User: The target is a DUF4440 domain-containing protein from Betaproteobacteria: MSHPVLAFEEKRRIAMEAADQQAFSTLCDPSMIYRHGSGVEDTLETYLEKFEKKLVKYSNVVFSNPRVITSQHGNQQVALIMGNMQADVMRIDQPDKISSHYQSTWISDGADWKLLAVHGAPAAKK

The starting design is an 84-residue minibinder: HRFFKNFYANIKFLAEREGFSPEIAEKIVRLLEKHEDELEKFFEKAGAKKLLEFIEDLLMEQKDFSEEEVDEIMEIVKEAYLAD

The predicted pose of the binder on its target:
């Protein structure tokens, strides 16, 4: 069963791979907080500056095994997506790989969903 | 500048995670805050490598830190600046 919010998560994936600041910003609530698997925290503004300054480049981003939980609160809906993320990343000139469990939190008051938070954790062992 | 407030908070978090005392973590942040105007110029104009070199030079100038400690602190700074 496919929840509509997953289409917005796919737009986020594409924006990350493209380092597309405008597309990513359009998907986000202005109050968005991104907690990386390391524990490092970004606001929307500081996250976007990393793309602008070319500090981080993502490639081969894969979101997998999504689970969606929703809740209605008045005229607003909240969706939690729980899943796994893998990606290749270049930090300036240093290649690395990311594997994490994550949750993204999306809100909607109508047709569009806005990202409110991402929280990552390192993937379980093996 | 909001970027630097976030940056300093992440440096403090990471320093404590890596085992530095809260006093040392605060010292690192205060050093960077003292030079924020210079950091901002590098951030806006010179690029990440020059910014990191400047920070490393500031740390080396502090006679309290060994070369090994400067190397450890610079890995923290890079992680806070670059993130996932």
């Amino acid at each position: 069963m496919s929840h509509p919010v997953l289409a917005f998560e796919e737009k986020r994936r594409i924006a990350m791979e493209a380092a597309d600041q405008q597309a990513f910003s359009t998907l986000c609530d202005p109050s968005m907080i991104y907690r990386h698997g390391s524990g490092v925290e970004d606001t929307l503004e500081t996250y976007l500056e990393k793309f602008e300054k070319k500090l981080v480049k993502y490639s081969n981003v894969v979101f997998s095994n999504p689970r969606v939980i929703t809740s209605q609160h008045g005229n607003q809906q909240v969706a939690l997506i729980m899943g796994n993320m893998q990606a290749d990343v270049m930090r300036i000139d240093q290649p690395d790989k990311i594997s994490s469990h994550y949750q993204s939190t999306w809100i909607s008051d109508g047709a569009d969903w806005k990202l409110l938070a991402v929280h990552g954790a390192p993937a379980a062992k093996k | 500048h909001r970027f630097f407030k976030n940056f300093y908070a992440n440096i403090k978090f990471l320093a404590e995670r890596e085992g530095f005392s809260p006093e040392i973590a605060e010292k690192i942040v205060r050093l960077l805050e003292k030079h924020e105007d210079e950091l901002e110029k590098f951030f806006e104009k010179a690029g990440a490598k020059k910014l990191l070199e400047f920070i490393e030079d500031l740390l080396m100038e502090q006679k309290d830190f060994s070369e090994e400690e400067v190397d450890e602190i610079m890995e923290i700074v890079k992680e806070a600046y670059l993130a996932d």

Where do they meet?

Advisor: The binder's first helix lies along target residues S38 to E41 and reaches a target helix at E45, T46 and E49. Its second helix meets target K53, and its C-terminal end sits by target H36, L55, R91 and I92. All structures and effects here come from a prediction model, and real binding may differ.

User: What does A80N do, in the binder's fourth helix?

Advisor: Predicted affinity holds steady. Alanine only grazes target K50, while asparagine hydrogen-bonds to it through the backbone. However, binder R2 and D84 lose contacts, which may cancel any gain. The starting design remains the current lead.

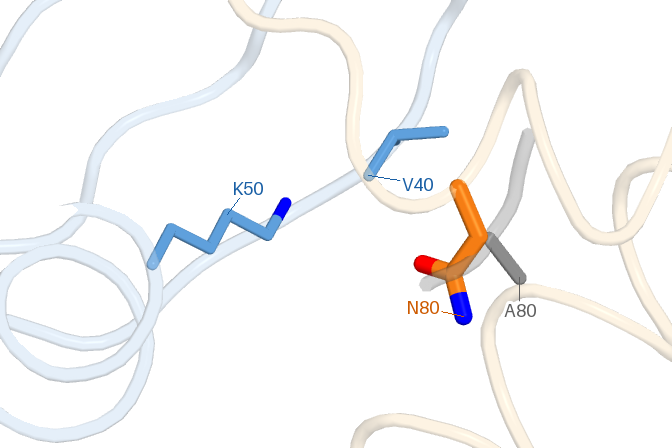
A80N near target V40 and K50, with the old side chain gray, the new one orange and target residues blue. Dashes in these pictures mark polar contacts in a single prediction; the text follows the consensus of the predictions, so the two can differ.

User: And L14F, in the first helix?

Advisor: This mutation is expected to reduce affinity. Leucine rests against target V40, whereas phenylalanine yields no reliable placement. A rigid ring may fit poorly here, though that is only an inference. L14 stays.

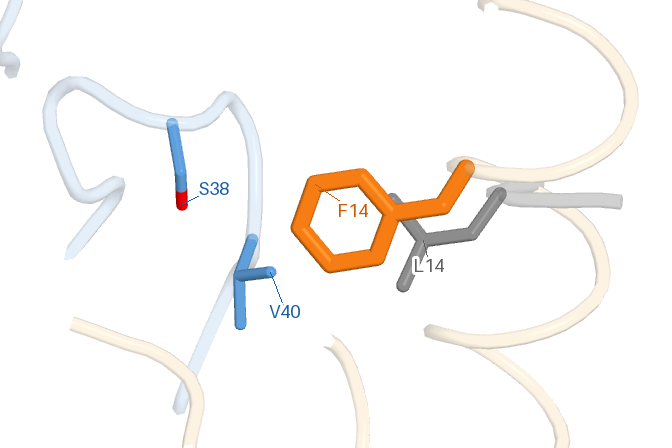
L14F beside target S38 and V40.

User: What about F43H, in the second helix?

Advisor: Predicted affinity rises sharply, and this becomes the current lead. Phenylalanine lies against target K53. Histidine keeps that contact and also touches and hydrogen-bonds to target E49. A ring with polar nitrogens probably suits this charged patch better than a purely hydrocarbon one.

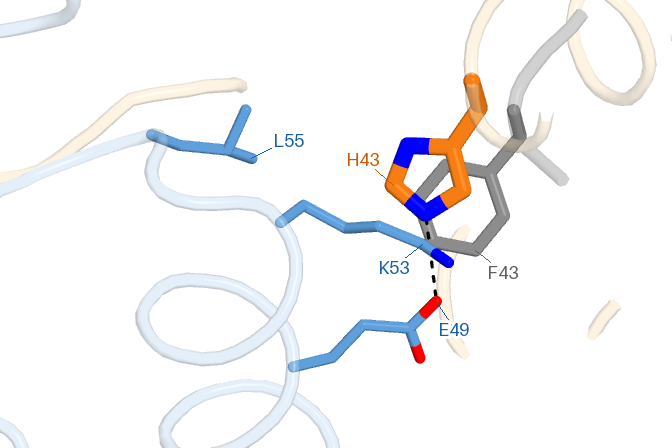
F43H with target E49, K53 and L55.

User: How does E44K+Y81H+D84N fare, in the second helix, fourth helix and tail?

Advisor: It is expected to reduce affinity greatly, so it is dropped. The binder sits differently, and its salt bridges from E44 to target K53 and from D84 to target R91 disappear. Position 81 moves from target L55 to V40. Removing acids that face basic residues may matter, but no mutation is isolated.

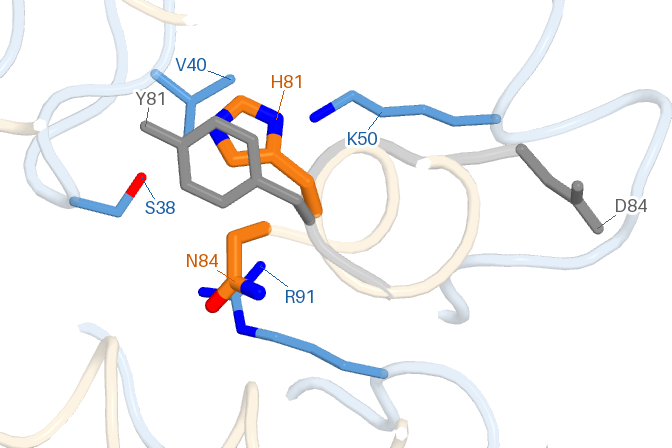
D84N and Y81H near target S38, V40, K50 and R91, with the old binder laid onto the new pose.

User: Does K63L, in a binder loop, matter?

Advisor: Predicted affinity is about the same. Neither residue makes lasting contact with the target, and K63 stays.

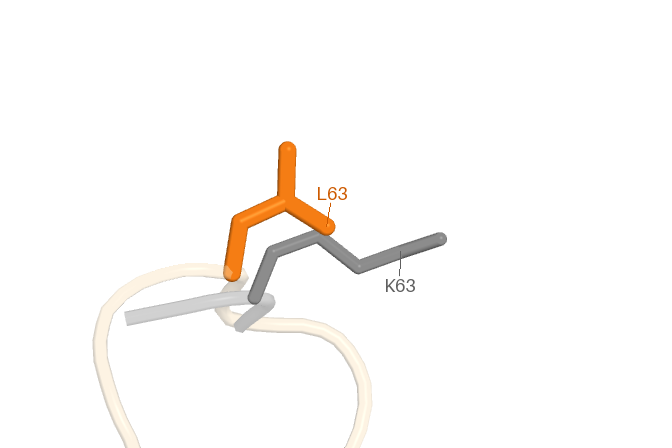
K63L, with no target residue close enough to draw.

User: What follows from N6D+F13L in the first helix, together with A83V in the tail?

Advisor: Predicted affinity falls steeply. Binder N6 hydrogen-bonds to target D42, T46 and the E41 backbone. Aspartate loses these bonds, plausibly because it lacks an amide donor and brings negative charge to an acidic surface. L13 only brushes target G39, where phenylalanine lay against it, while V83 adds contact with target K50. The blame cannot be divided, and none is kept.

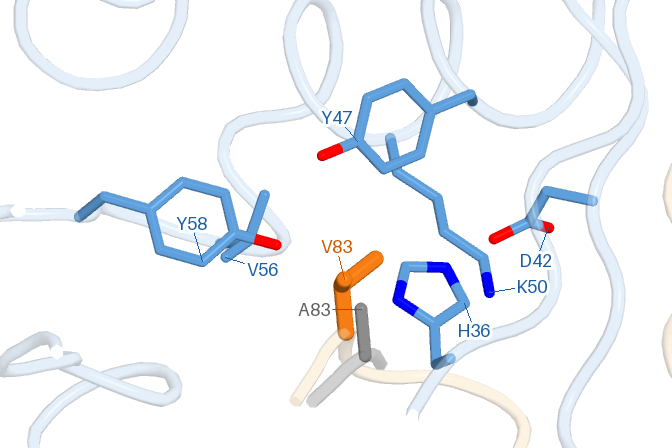
A83V among target H36, D42, Y47, K50, V56 and Y58.

User: And A83L by itself?

Advisor: It is expected to reduce affinity. Leucine keeps alanine's contacts with target V56 and R91 and adds H36 and K50, but binder N6 loses its hydrogen bond to target T46. Extra bulk may nudge the binder out of position, so alanine stays.

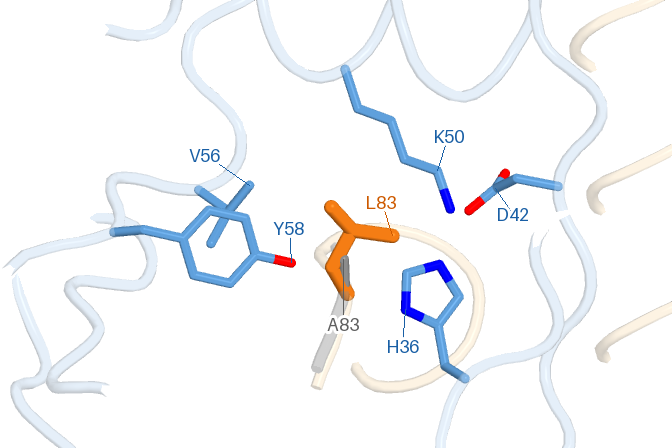
A83L among target H36, D42, K50, V56 and Y58.

User: What about R2Y+F13K+E79L, across the first and fourth helices?

Advisor: Predicted affinity falls a long way, and the set is discarded. In the current lead, R2 forms a salt bridge with target E45, F13 covers target G39, and E79 touches target S38. The variant has no trustworthy pose, so its contacts cannot explain the loss.

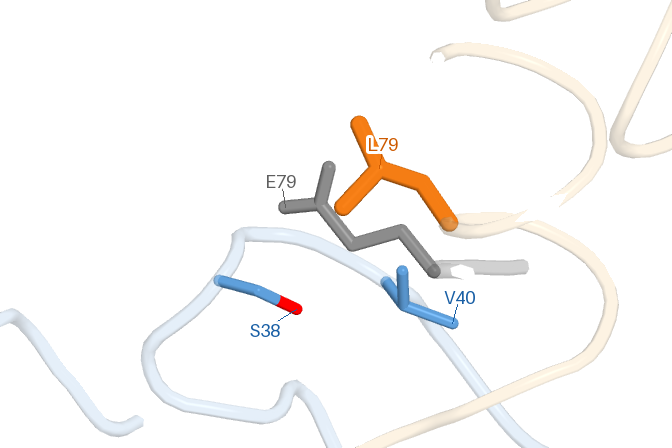
E79L near target S38 and V40.

User: What does D84P do at the C-terminus?

Advisor: It is expected to enhance affinity and joins the current lead. Proline gives up aspartate's salt bridge with target R91 and its contacts with H36 and S38. It keeps the backbone hydrogen bond to target Y58 and nestles against V89, R91 and I98, a largely nonpolar patch that likely suits its ring. Binder E79 now pairs with target R91, and binder A83 shifts onto target H36 and V40.

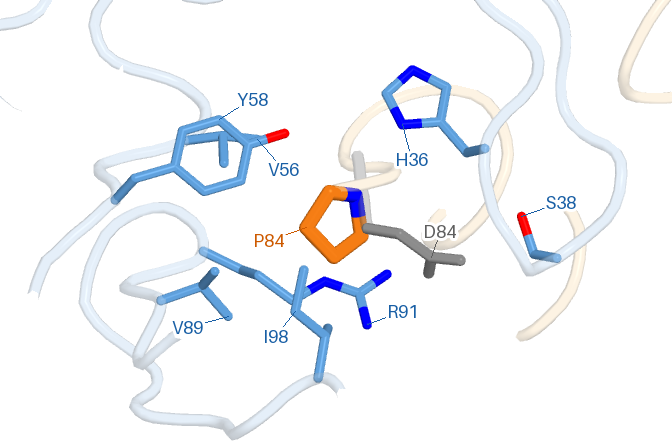
D84P with target H36, S38, V56, Y58, V89, R91 and I98.

User: How about F13M+L14Q+R17M, all in the first helix?

Advisor: Predicted affinity barely changes. The methionines lose the contacts of F13 with target G39 and of R17 with the target S38 backbone. Q14 still touches target V40 and bonds to that backbone itself, perhaps compensating. The current lead stands.

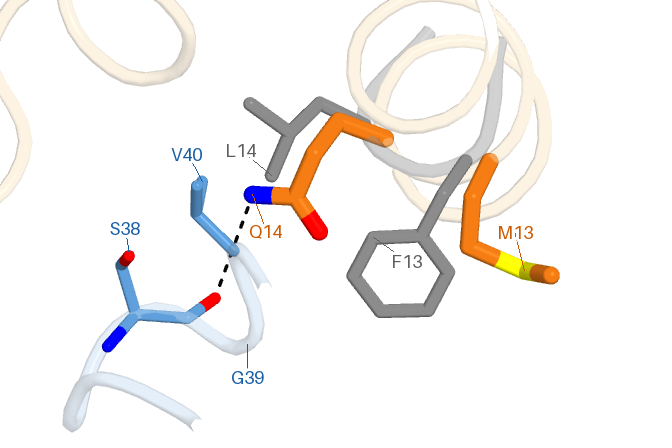
L14Q and F13M beside target S38, G39 and V40.

User: And R2K, near the N-terminus?

Advisor: No real change in affinity is expected. Arginine's salt bridge with target E45 gives way to glancing contact with E45 and T46, suggesting that this pairing contributes little. The mutation is not adopted at this step.

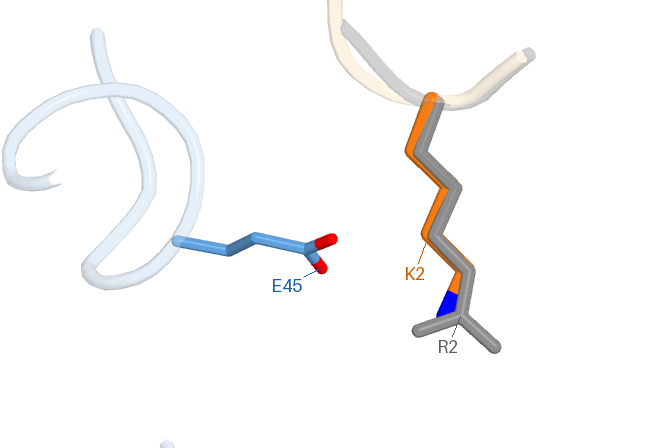
R2K near target E45.

User: What happens with E79M, in the fourth helix?

Advisor: Predicted affinity stays level. Methionine still rests on target S38 but loses glutamate's hydrogen bond to it and the salt bridge with target R91. Those polar links seem dispensable, though E79 stays.

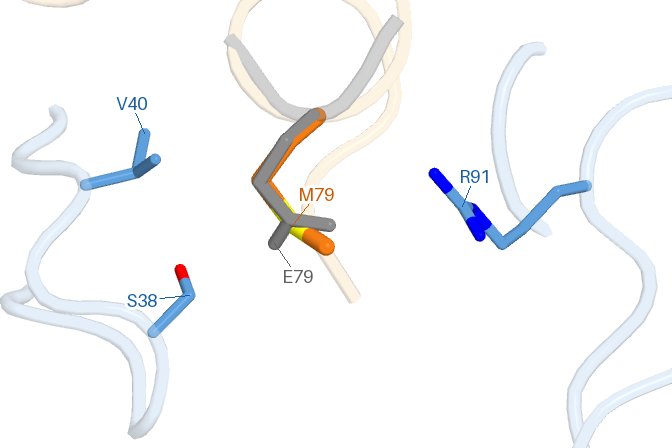
E79M with target S38, V40 and R91.

User: What about H43R+E79D+A80E, in the second and fourth helices?

Advisor: Predicted affinity falls, so none carries forward. R43 forms a salt bridge with target E49 but puts positive charge beside K53. D79 pairs with target R91 and K126, while E80 brings negative charge near target D42. Binder F3 and N6 also lose contacts. Repulsion may outweigh the new pairings, though the mutations are not separated.

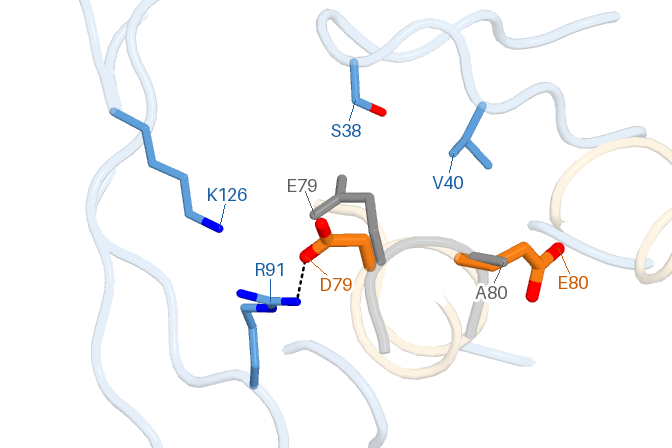
E79D and A80E near target S38, V40, R91 and K126.

User: And L82F, at the end of the fourth helix?

Advisor: The swap is expected to reduce affinity. Both residues lie against target L55, R91 and I92, but phenylalanine loses the backbone hydrogen bond to R91. Leucine's shape may fit better, and it is retained.

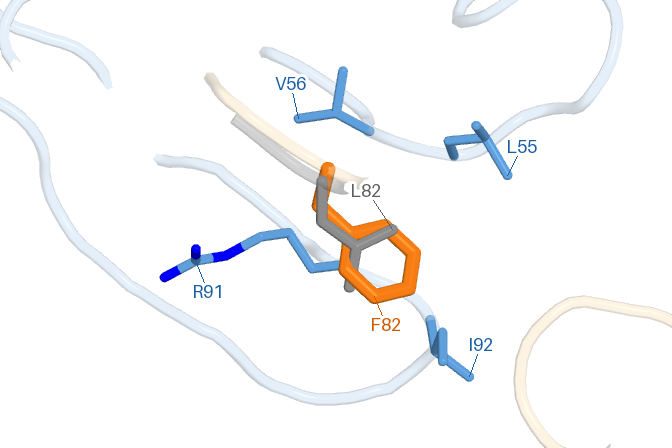
L82F with target L55, V56, R91 and I92.

User: How does N10S+E44K+A83V do, spanning the first two helices and the tail?

Advisor: Predicted affinity falls, and the current lead is unchanged. The shorter S10 still touches target V40 but loses asparagine's bond to the E41 backbone. K44 cannot keep the salt bridge with target K53. V83 adds contact with target K50, while binder N6 loses its bonds to target D42 and T46. Any of the three could be responsible.

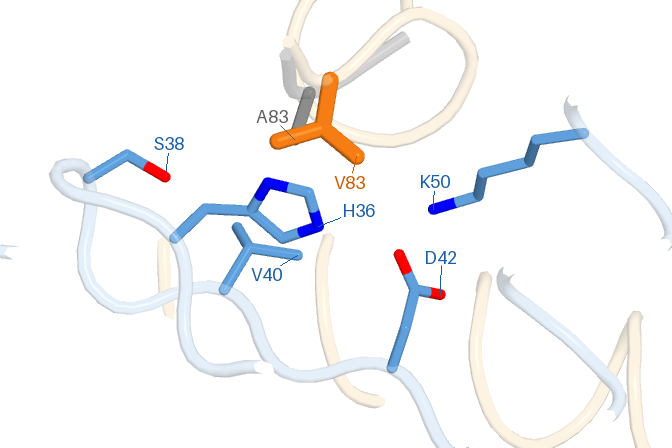
A83V near target H36, S38, V40, D42 and K50.

User: What about R2K+I28V+A48S, in the first helix, the second and the loop after it?

Advisor: Predicted affinity rises, making this the current lead. K2 keeps the salt bridge with target E45, position 28 stays off the interface, and S48 touches target I92 more lightly than alanine did. Nearby, binder A46 now rests on target K53 and K54, and binder G47 bonds to K53 backbone to backbone. That loop contact may explain the gain. R2K alone was neutral, but no single mutation can be credited.

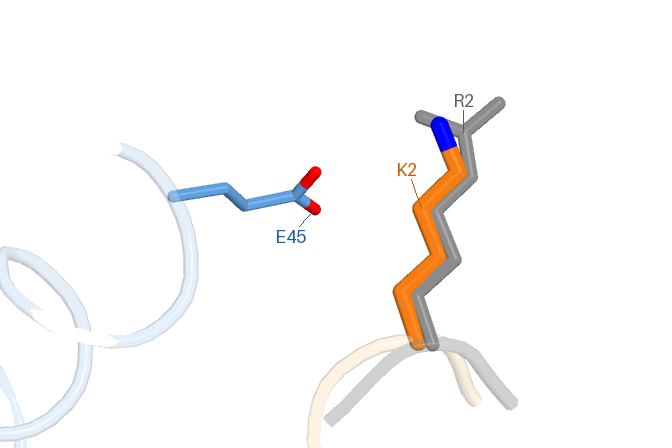
R2K beside target E45.

User: What does A83W do in the tail?

Advisor: A large reduction in affinity is expected. Tryptophan keeps alanine's contact with target H36 but loses V40. Binder P84 leaves target V89 and I98, and binder E79 loses its salt bridge with target R91. The big ring apparently displaces the tail, so A83 stays.

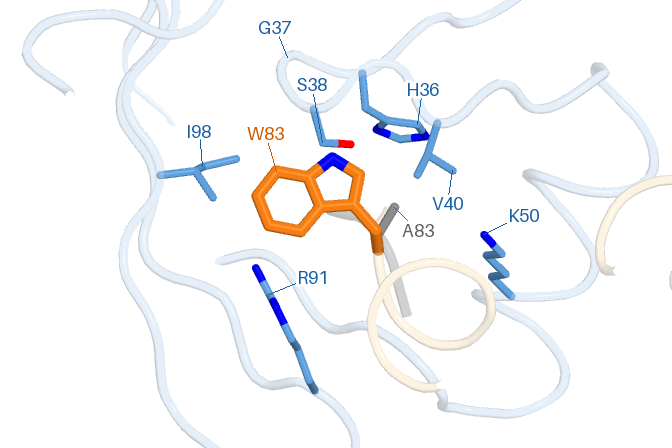
A83W among target H36, G37, S38, V40, K50, R91 and I98.

User: And L14M, in the first helix?

Advisor: Predicted affinity is essentially unchanged. Methionine lies on target V40 as leucine does, suggesting that a flexible chain fits where phenylalanine's ring may not. Leucine is kept.

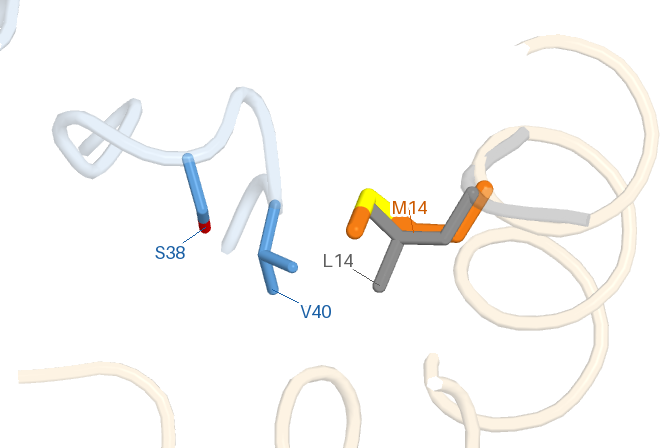
L14M beside target S38 and V40.

User: What about A46Q, in the loop after the second helix?

Advisor: Predicted affinity falls, so alanine stays. Glutamine loses the contact with target K53 and K54, and binder G47 loses its backbone bond to K53. A small side chain probably lets the two backbones approach.

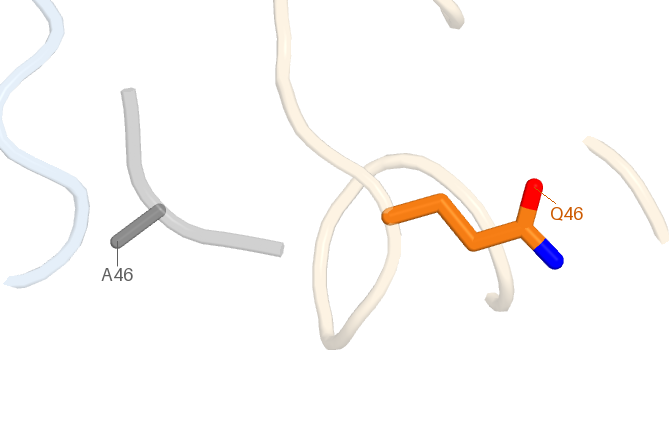
A46Q, with the old binder laid onto the new pose and no target residue close enough to draw.

User: Which design comes out best overall?

Advisor: The one carrying R2K+I28V+F43H+A48S+D84P. Its predicted affinity is far above the starting design's, and its interface is modelled with confidence.

Its sequence is: HKFFKNFYANIKFLAEREGFSPEIAEKVVRLLEKHEDELEKFHEKAGSKKLLEFIEDLLMEQKDFSEEEVDEIMEIVKEAYLAP

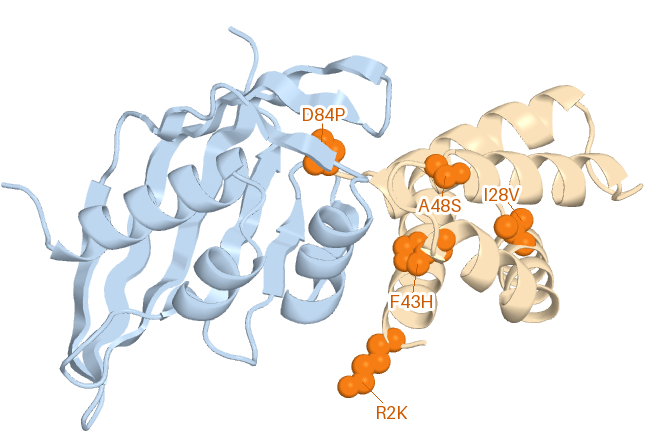
The final complex, with the target pale blue, the binder pale orange and the side chains that differ from the start as orange spheres.

User: So what does this target want from a binder?

Advisor: The predictions favor a polar ring, histidine, at binder position 43, between target E49 and K53, with E44 pairing with K53. They favor a small residue at 46, where the binder's loop meets the target backbone. At the tail, they favor leucine at 82 against target L55, R91 and I92, alanine at 83, and proline at 84 against target V89 and I98.

In the first helix, asparagines at 6 and 10 bond to the target E41 backbone and seem worth keeping, though they were changed only alongside other residues. Leucine or methionine at 14 covers target V40. The salt bridges from binder positions 2 and 79 appear to matter less.

The predictions argue against phenylalanine at 14 or 82, glutamine at 46 and bulk at 83. Less certainly, they also disfavor acids facing target D42 and bases facing target K53.